Target, a DUF3247 family protein: MPKYAPHVYTEQAQIATLEHWVKLLDGQERVRIELDDGSMIAGTVAVRPTIQTYRDEQEREGSNGQLRIDHLDASQEPQWIWMDRIVAVHPMPLGAPQVMP

Starting binder, a 124-residue nanobody (VHH): EVQLLESGGGEVQPGGSLRLSCAASGFTFRLSPMSWYRQAPGKQREWVSIILRDGVALYAESVKGRFTISRDNAKNTLYLQMSSLRAEDTAVYYCAREGLPGSRGDPEYLRTYWGQGTLVTVKP

Structure prediction before any mutation:
Amino acid sequence: MPKYAPHVYTEQAQIATLEHWVKLLDGQERVRIELDDGSMIAGTVAVRPTIQTYRDEQEREGSNGQLRIDHLDASQEPQWIWMDRIVAVHPMPLGAPQVMP
Amino acid sequence: EVQLLESGGGEVQPGGSLRLSCAASGFTFRLSPMSWYRQAPGKQREWVSIILRDGVALYAESVKGRFTISRDNAKNTLYLQMSSLRAEDTAVYYCAREGLPGSRGDPEYLRTYWGQGTLVTVKP
Repeated sequence: MPKYAPHVYTEQAQIATLEHWVKLLDGQERVRIELDDGSMIAGTVAVRPTIQTYRDEQEREGSNGQLRIDHLDASQEPQWIWMDRIVAVHPMPLGAPQVMP
Repeated sequence: EVQLLESGGGEVQPGGSLRLSCAASGFTFRLSPMSWYRQAPGKQREWVSIILRDGVALYAESVKGRFTISRDNAKNTLYLQMSSLRAEDTAVYYCAREGLPGSRGDPEYLRTYWGQGTLVTVKP
């Protein structure tokens, strides 16, 4: 069965951007991620994201990826984020306080 | 409406330099990923560089170390500084507003918009 995404990308520059995010997120580091709606998510990346082939709701094929963020507050459920929504990634130093707002 | 106007093309000797400009309007420039592409005669359009909203620049391997992309958000202008030019850099260069979600609030943010192009000729 095909996988579906809200949006898919076929242009070289778009794919290069997604791959750039993969490189920045590779590894188990604490990060702060800025999204296209102006919101910020802080957490850890336990699973290396991958760029895969999806179809959009018009059945067009292209690239995107899903990123899992585990919150620093362990009581919160992990978040899954479409990688095309990422506008900036800010690594956080190791050993930062576990309690974050 | 989205408008992109390239300028700065011309003839140059091998090893020379040129600076291309792209004046932009009709969208939220400072939030938009912006790119340069080029098309040589008889070839498909190829990607050259992108600059992201936070200023991160990515380059095609063929131009790394020779070209520098930059932006001036106050002037809504994208730049490409080209140096160490070679005959294979001869092409029409196009400015593009990329169809990536970084263009918050624009109704067609997933559509890539193209300028009319500016010709760069590197003489033999």

The site on the target comprises a helical face (Q12, A13, Q14, A16, T17, H20 and W21), helical D84, strand residues E34 and V87, and loop residues H7, Y9, E11, D36 and I86. Numbering is sequential along each chain and follows no antibody scheme. All structures and binding outcomes here are computed, not measured. Each mutant is built on and compared with the baseline, the best design up to that point.

Benchmarked against the starting baseline, L58T/G99V ranks far lower for predicted binding. In the baseline, CDR2 residue L58 rests against target A16 and H20, and the backbone of CDR3 residue G99 hydrogen-bonds to target Q14. The mutant cannot be placed reliably on the target. Threonine offers less nonpolar surface and valine restricts the backbone, but their effects cannot be separated.

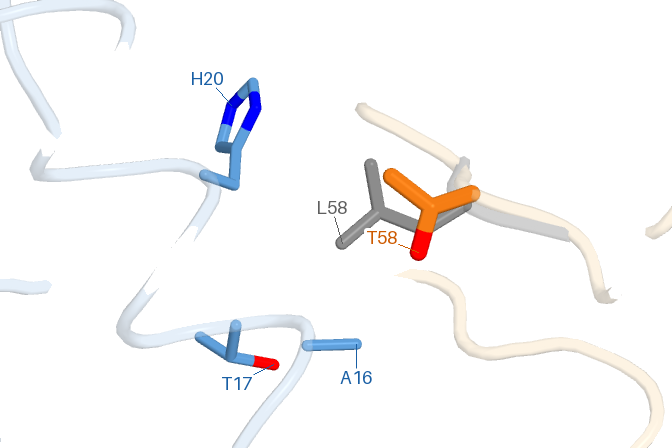
L58T is overlaid on the earlier pose, with the old side chain in gray, the new one in orange, and target A16, T17 and H20 in blue. Throughout, dashed lines are the polar contacts of just the one model drawn; the text goes by what most predictions agree on, which may be fewer bonds.

Our calculations indicate that V56M strongly disfavors complex formation. Both side chains touch target H20 from CDR2, yet CDR3 loses three interactions: E98 with target A13, G99 with target Q14, and L100 with target T17. The longer methionine may disturb how the binder sits along the helix.

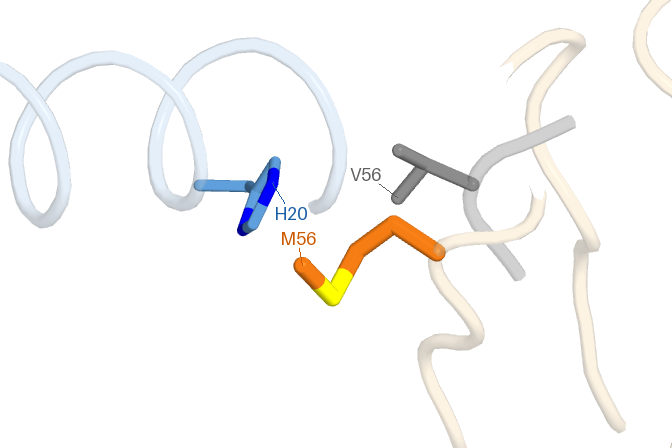
V56M is shown beside target H20.

With P33Y installed, the nanobody is predicted to be a superior binder. Proline at this CDR1 position has no persistent partner, whereas tyrosine lies against target T17 and hydrogen-bonds to the backbone of target I86. This added reach appears to outweigh the loss of the binder's R53 salt bridge to target E34 and its V56 contact with target H20. P33Y enters the baseline.

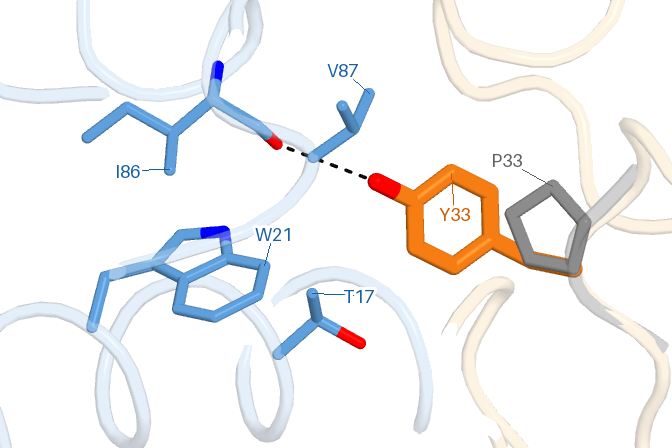
P33Y is shown with target T17, W21, I86 and V87.

Checked in silico, Y33L looks like a large downgrade. Leucine only grazes target T17 and has no hydroxyl to offer target I86. The binder's R53 and V56 contacts return, but framework residues Y37 and W47 lose their hydrogen bonds to target A13 and Q12, respectively. Hydrophobicity alone seems insufficient at position 33.

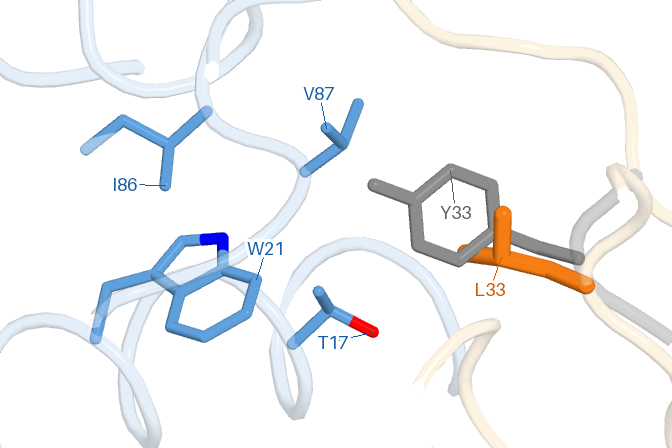
Y33L is shown with target T17, W21, I86 and V87.

With L100V, predicted binding weakens sharply. The CDR3 leucine nestles among target Y9, Q14 and T17, and no dependable complex emerges with valine. The shorter, β-branched side chain probably cannot span these residues.

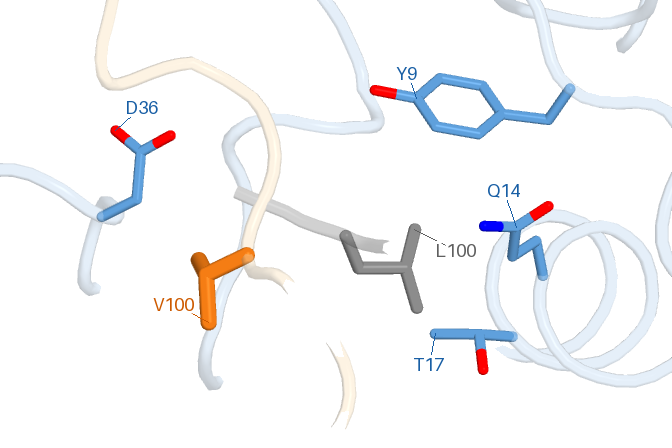
L100V is shown with target Y9, Q14, T17 and D36.

Against the baseline, R53F/E98Y ranks far lower for computed binding. Binder R53 originally contacts target V87, and binder E98 contacts target A13. Exchanging both charged residues for aromatic rings leaves the binding mode uncertain, and neither substitution can be blamed individually.

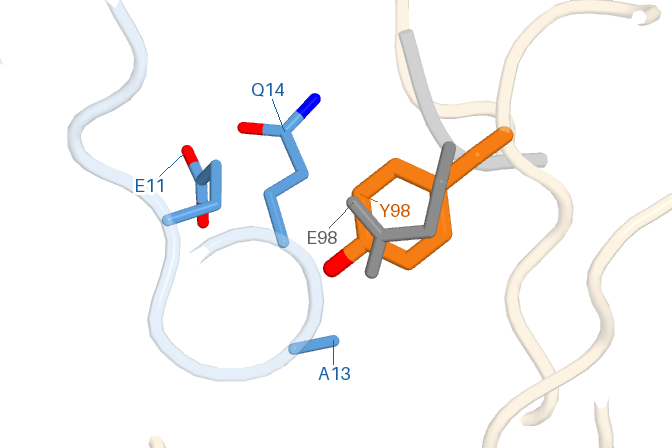
E98Y is shown with target E11, A13 and Q14.

The calculations indicate that Y33W strongly disfavors association. Tryptophan contacts target T17, W21 and V87 but forfeits the hydrogen bond to target I86. The binder shifts, regaining its R53 and V56 contacts while losing framework hydrogen bonds to target Q12 and A13 and bringing its R104 near the like-charged target R85. The larger ring apparently fits only at the expense of the surrounding interface.

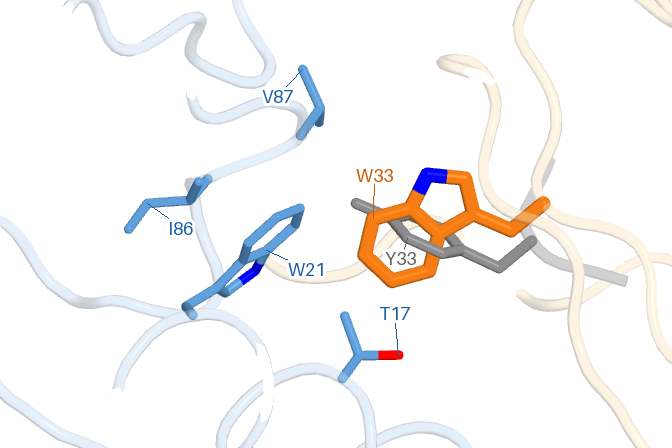
Y33W is shown with target T17, W21, I86 and V87.

With R104F installed, the nanobody is expected to be a far inferior binder. The CDR3 arginine lies against target D36 and D37 and hydrogen-bonds to the D36 backbone. Phenylalanine cannot donate that bond and is a poor chemical match for an acidic patch, although the modeled complex is too uncertain to confirm a cause.

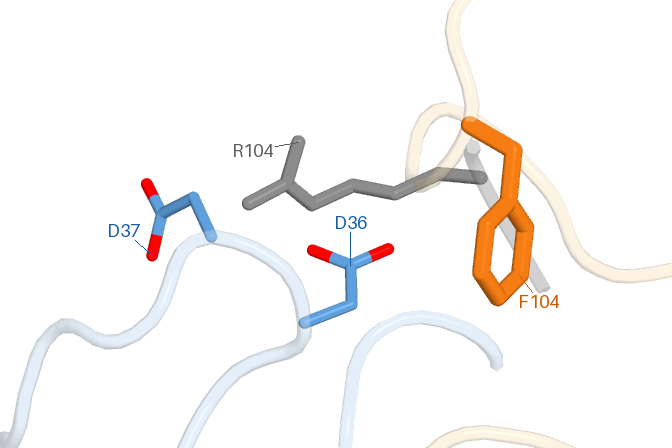
R104F is shown with target D36 and D37.

Assessed in silico, R104T looks like a substantial downgrade. No reliable placement is found, so a smaller, polar side chain does not stand in for arginine near target D36 and D37 either. Threonine's β-branch may also constrain the loop.

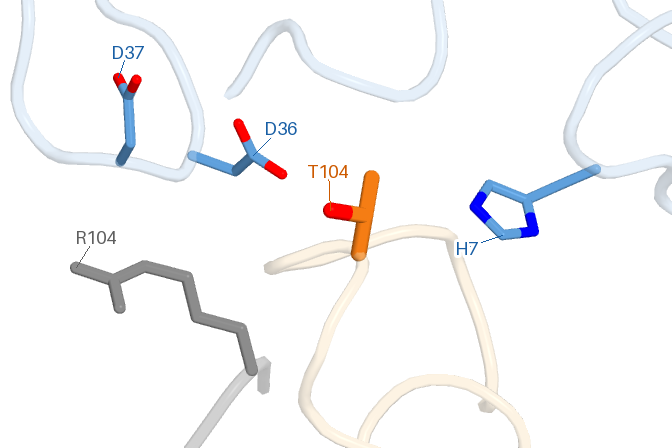
R104T is overlaid on the earlier pose, with target H7, D36 and D37.

With L100W, predicted binding holds about steady. Tryptophan keeps leucine's contacts with target Y9, Q14 and T17, adds target L18 and D84, and hydrogen-bonds to the D84 backbone. Binder P101 trades target D36 and D84 for H7, binder G102 gains a backbone hydrogen bond to target Y9, and binder Y33 loses its bond to target I86. Gains and losses seem to cancel, and the baseline retains L100.

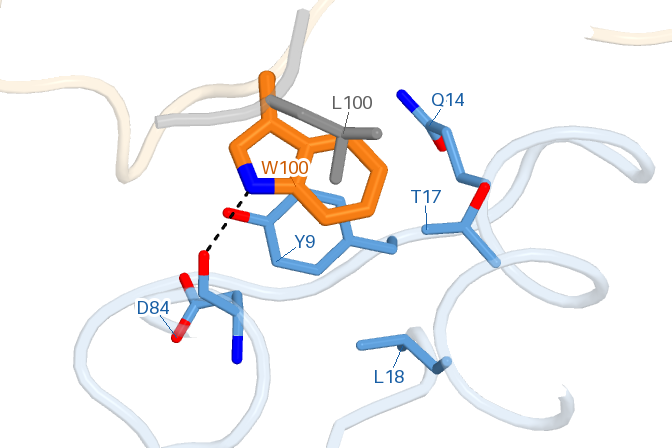
L100W is shown with target Y9, Q14, T17, L18 and D84.

Benchmarked against the baseline, Y33M/P101N ranks far lower for predicted binding. It removes both the hydroxyl that reaches target I86 and a rigid CDR3 proline that sits against target Y9, D36 and D84. Either loss could matter, and the mutant yields no trustworthy geometry to distinguish them.

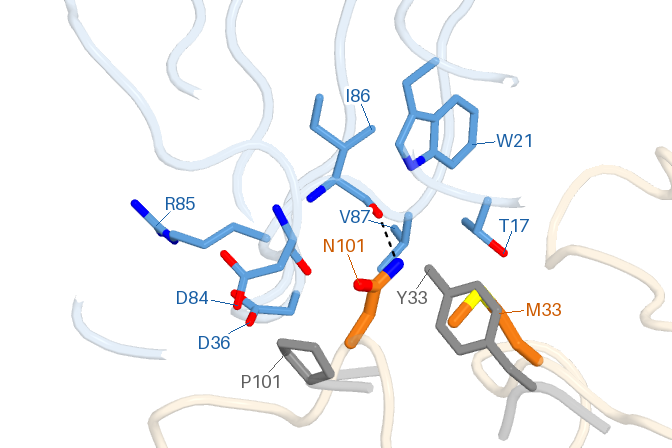
Y33M/P101N is shown with target T17, W21, D36, D84, R85, I86 and V87.

Our calculations indicate that R104G favors complex formation. Glycine gives up arginine's interactions with target D36 and D37, and binder L110 loses contact with target Y9, so the contacts do not explain the gain. Given the phenylalanine and threonine results, one possibility is that a side chain here strains the loop, a cost that arginine partly repays through contacts and glycine avoids. R104G joins P33Y in the baseline.

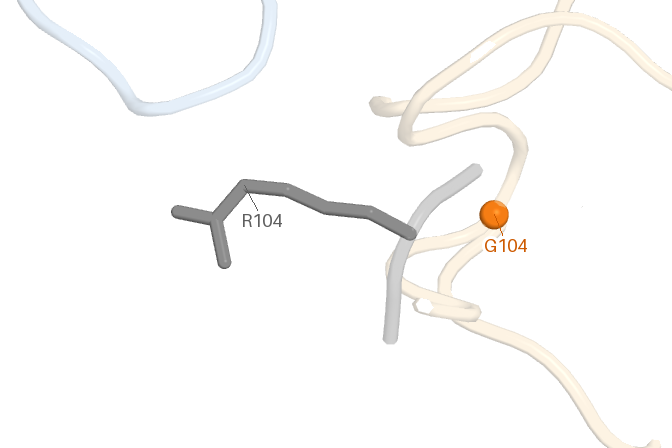
R104G is shown with the earlier binder overlaid on the new pose and no target residue near enough to draw.

With E98P/Y109D installed, the nanobody is predicted to bind better. Proline only brushes target A13, which glutamate contacted more fully, and aspartate gives up tyrosine's packing and hydrogen bond with target H7. Elsewhere, binder Y37 gains a hydrogen bond to the backbone of target Q12, binder T112 moves its hydrogen bond from target Q14 to E11, and binder P101 leaves target R85. The pair may settle CDR3 into a more favorable shape, but neither substitution is tested alone. Both are carried forward.

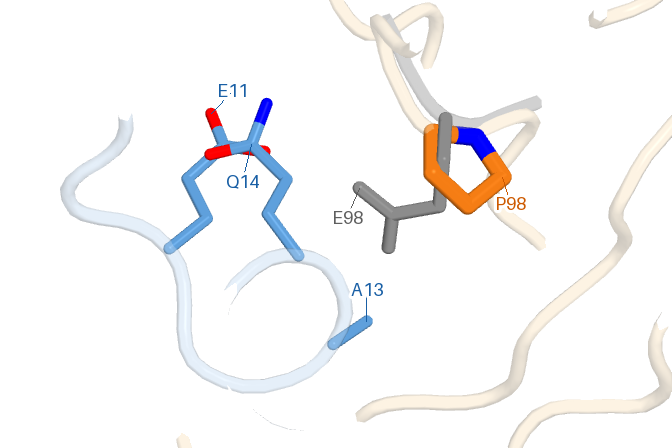
E98P is shown with target E11, A13 and Q14.

Checked in silico, Y33A/P98E looks like a major downgrade. Alanine cannot reach target I86, while glutamate, like proline, only skims target A13. The binder's R53 salt bridge returns, but its Y37 and G99 lose hydrogen bonds to target Q12 and Q14. The earlier single substitutions at position 33 suggest that removing tyrosine contributes, although the reversion at 98 may do so too.

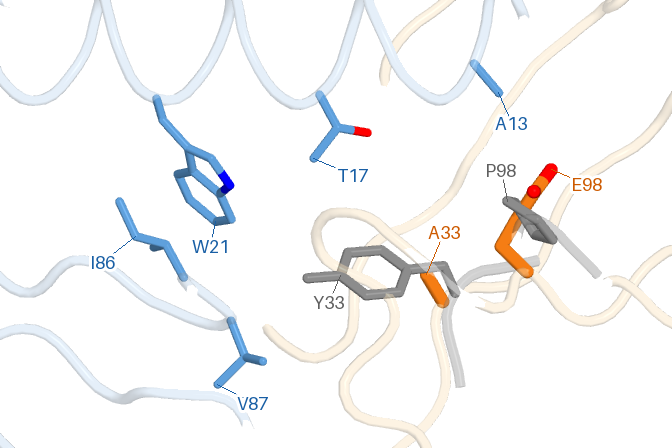
Y33A/P98E is shown with target A13, T17, W21, I86 and V87.

With R53N, modeled binding weakens greatly. Arginine leans on target V87, whereas asparagine finds no lasting partner, and binder Y33 also loses its bond to target I86. Because the baseline lacks the salt bridge to target E34, arginine's value may lie more in its length and packing than in its charge.

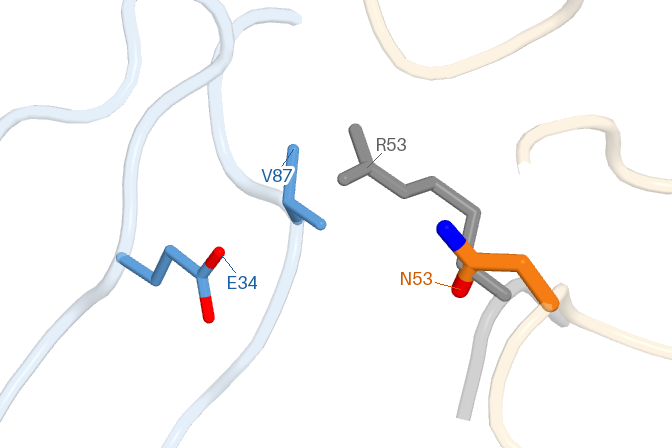
R53N is shown with target E34 and V87.

Relative to the baseline, Y33D/P98F ranks far lower for predicted binding. The short aspartate loses the bond to target I86, while phenylalanine spreads across target E11, A13 and Q14. Binder T112 parts from target E11, and binder Y37 bonds to that glutamate instead of the target Q12 backbone. The added aromatic contacts apparently fail to offset the combined disruption.

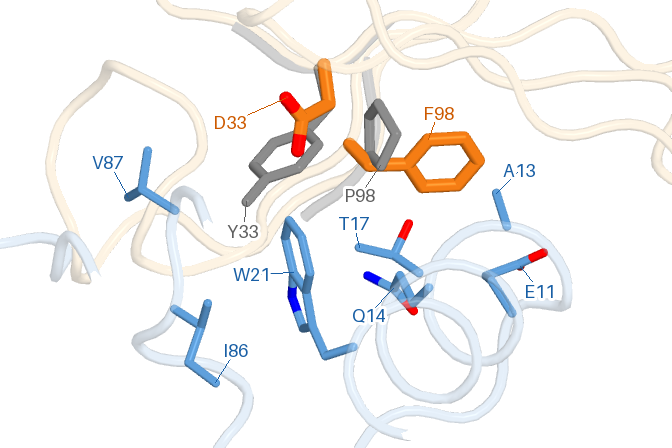
Y33D/P98F is shown with target E11, A13, Q14, T17, W21, I86 and V87.

The calculations indicate that L58H/G99V strongly disfavors complex formation. In the baseline, binder L58 contacts target H20 and the G99 backbone bonds to target Q14; the mutant has no well-defined placement. It shares G99V with L58T/G99V, but both also replace leucine, so valine's role remains unresolved.

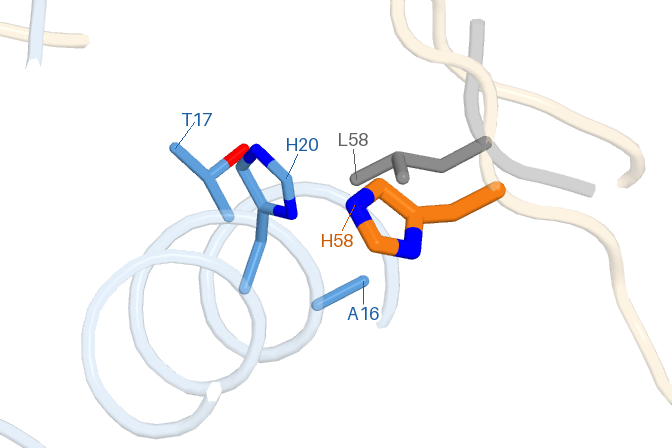
L58H is shown with target A16, T17 and H20.

With L58Y installed, the nanobody is expected to be a much poorer binder. Replacing the leucine that meets target H20 is enough to prevent a reliable model, even with G99 intact. This part of the helix may prefer a medium-sized aliphatic side chain, which would also fit the threonine and histidine double mutants.

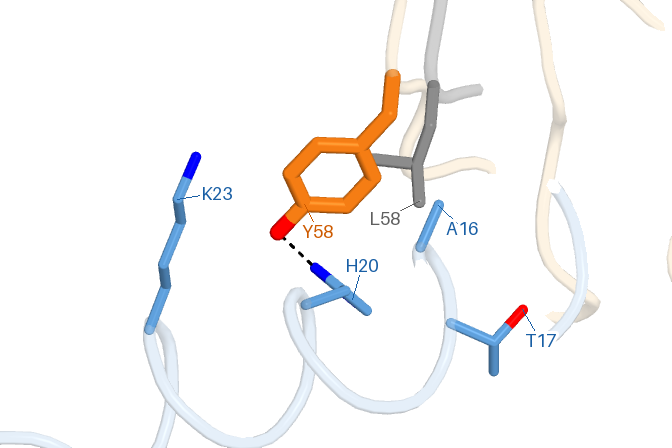
L58Y is shown with target A16, T17, H20 and K23.

The best design overall carries P33Y/E98P/R104G/Y109D, has a confidently modeled interface, and ranks far above the start for predicted binding.

Final sequence: EVQLLESGGGEVQPGGSLRLSCAASGFTFRLSYMSWYRQAPGKQREWVSIILRDGVALYAESVKGRFTISRDNAKNTLYLQMSSLRAEDTAVYYCARPGLPGSGGDPEDLRTYWGQGTLVTVKP

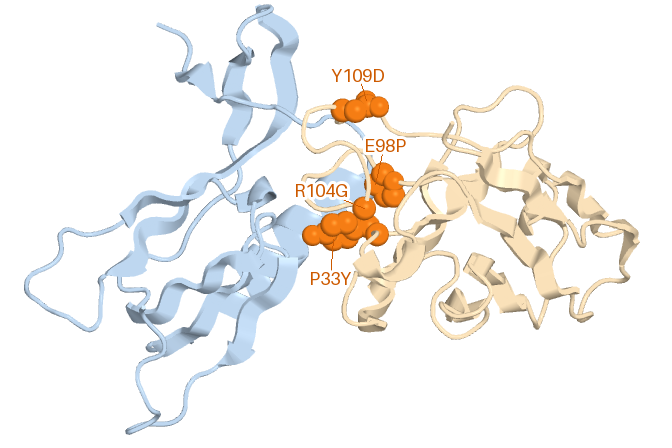
The whole final complex is shown with the target in pale blue, the binder in pale orange, and side chains that differ from the start as orange spheres.

Against this target, the predictions favor a binder that covers the helical face with nonpolar side chains and anchors itself through hydrogen bonds involving backbone atoms. Binder Y37, W47 and I50 gather around target Q12 and A13, while binder L52 and L58 cover the H20 end of the helix. Binder G99 and T112 bond to target Q14 and E11, and binder P101 and L110 meet the flanking target residues D36, D84 and H7.

On the binder, the clearest predicted preference is tyrosine at 33, which combines the reach and the hydroxyl needed for the target I86 backbone. The models also favor the long arginine at 53, valine over methionine at 56, and leucine at 58. Position 100 needs enough hydrophobic bulk to span target Y9, Q14 and T17, with leucine and tryptophan about equal. Glycine is preferred at 104, and P98 with D109 is favored as a pair. The predictions argue against replacing Y33, shortening 53 or 100, enlarging 56 or 58, or placing phenylalanine or threonine at 104. They also give little reason to pursue a salt bridge to target E34, or extra packing, at the cost of the hydrogen bonds to target Q12, Q14 and I86.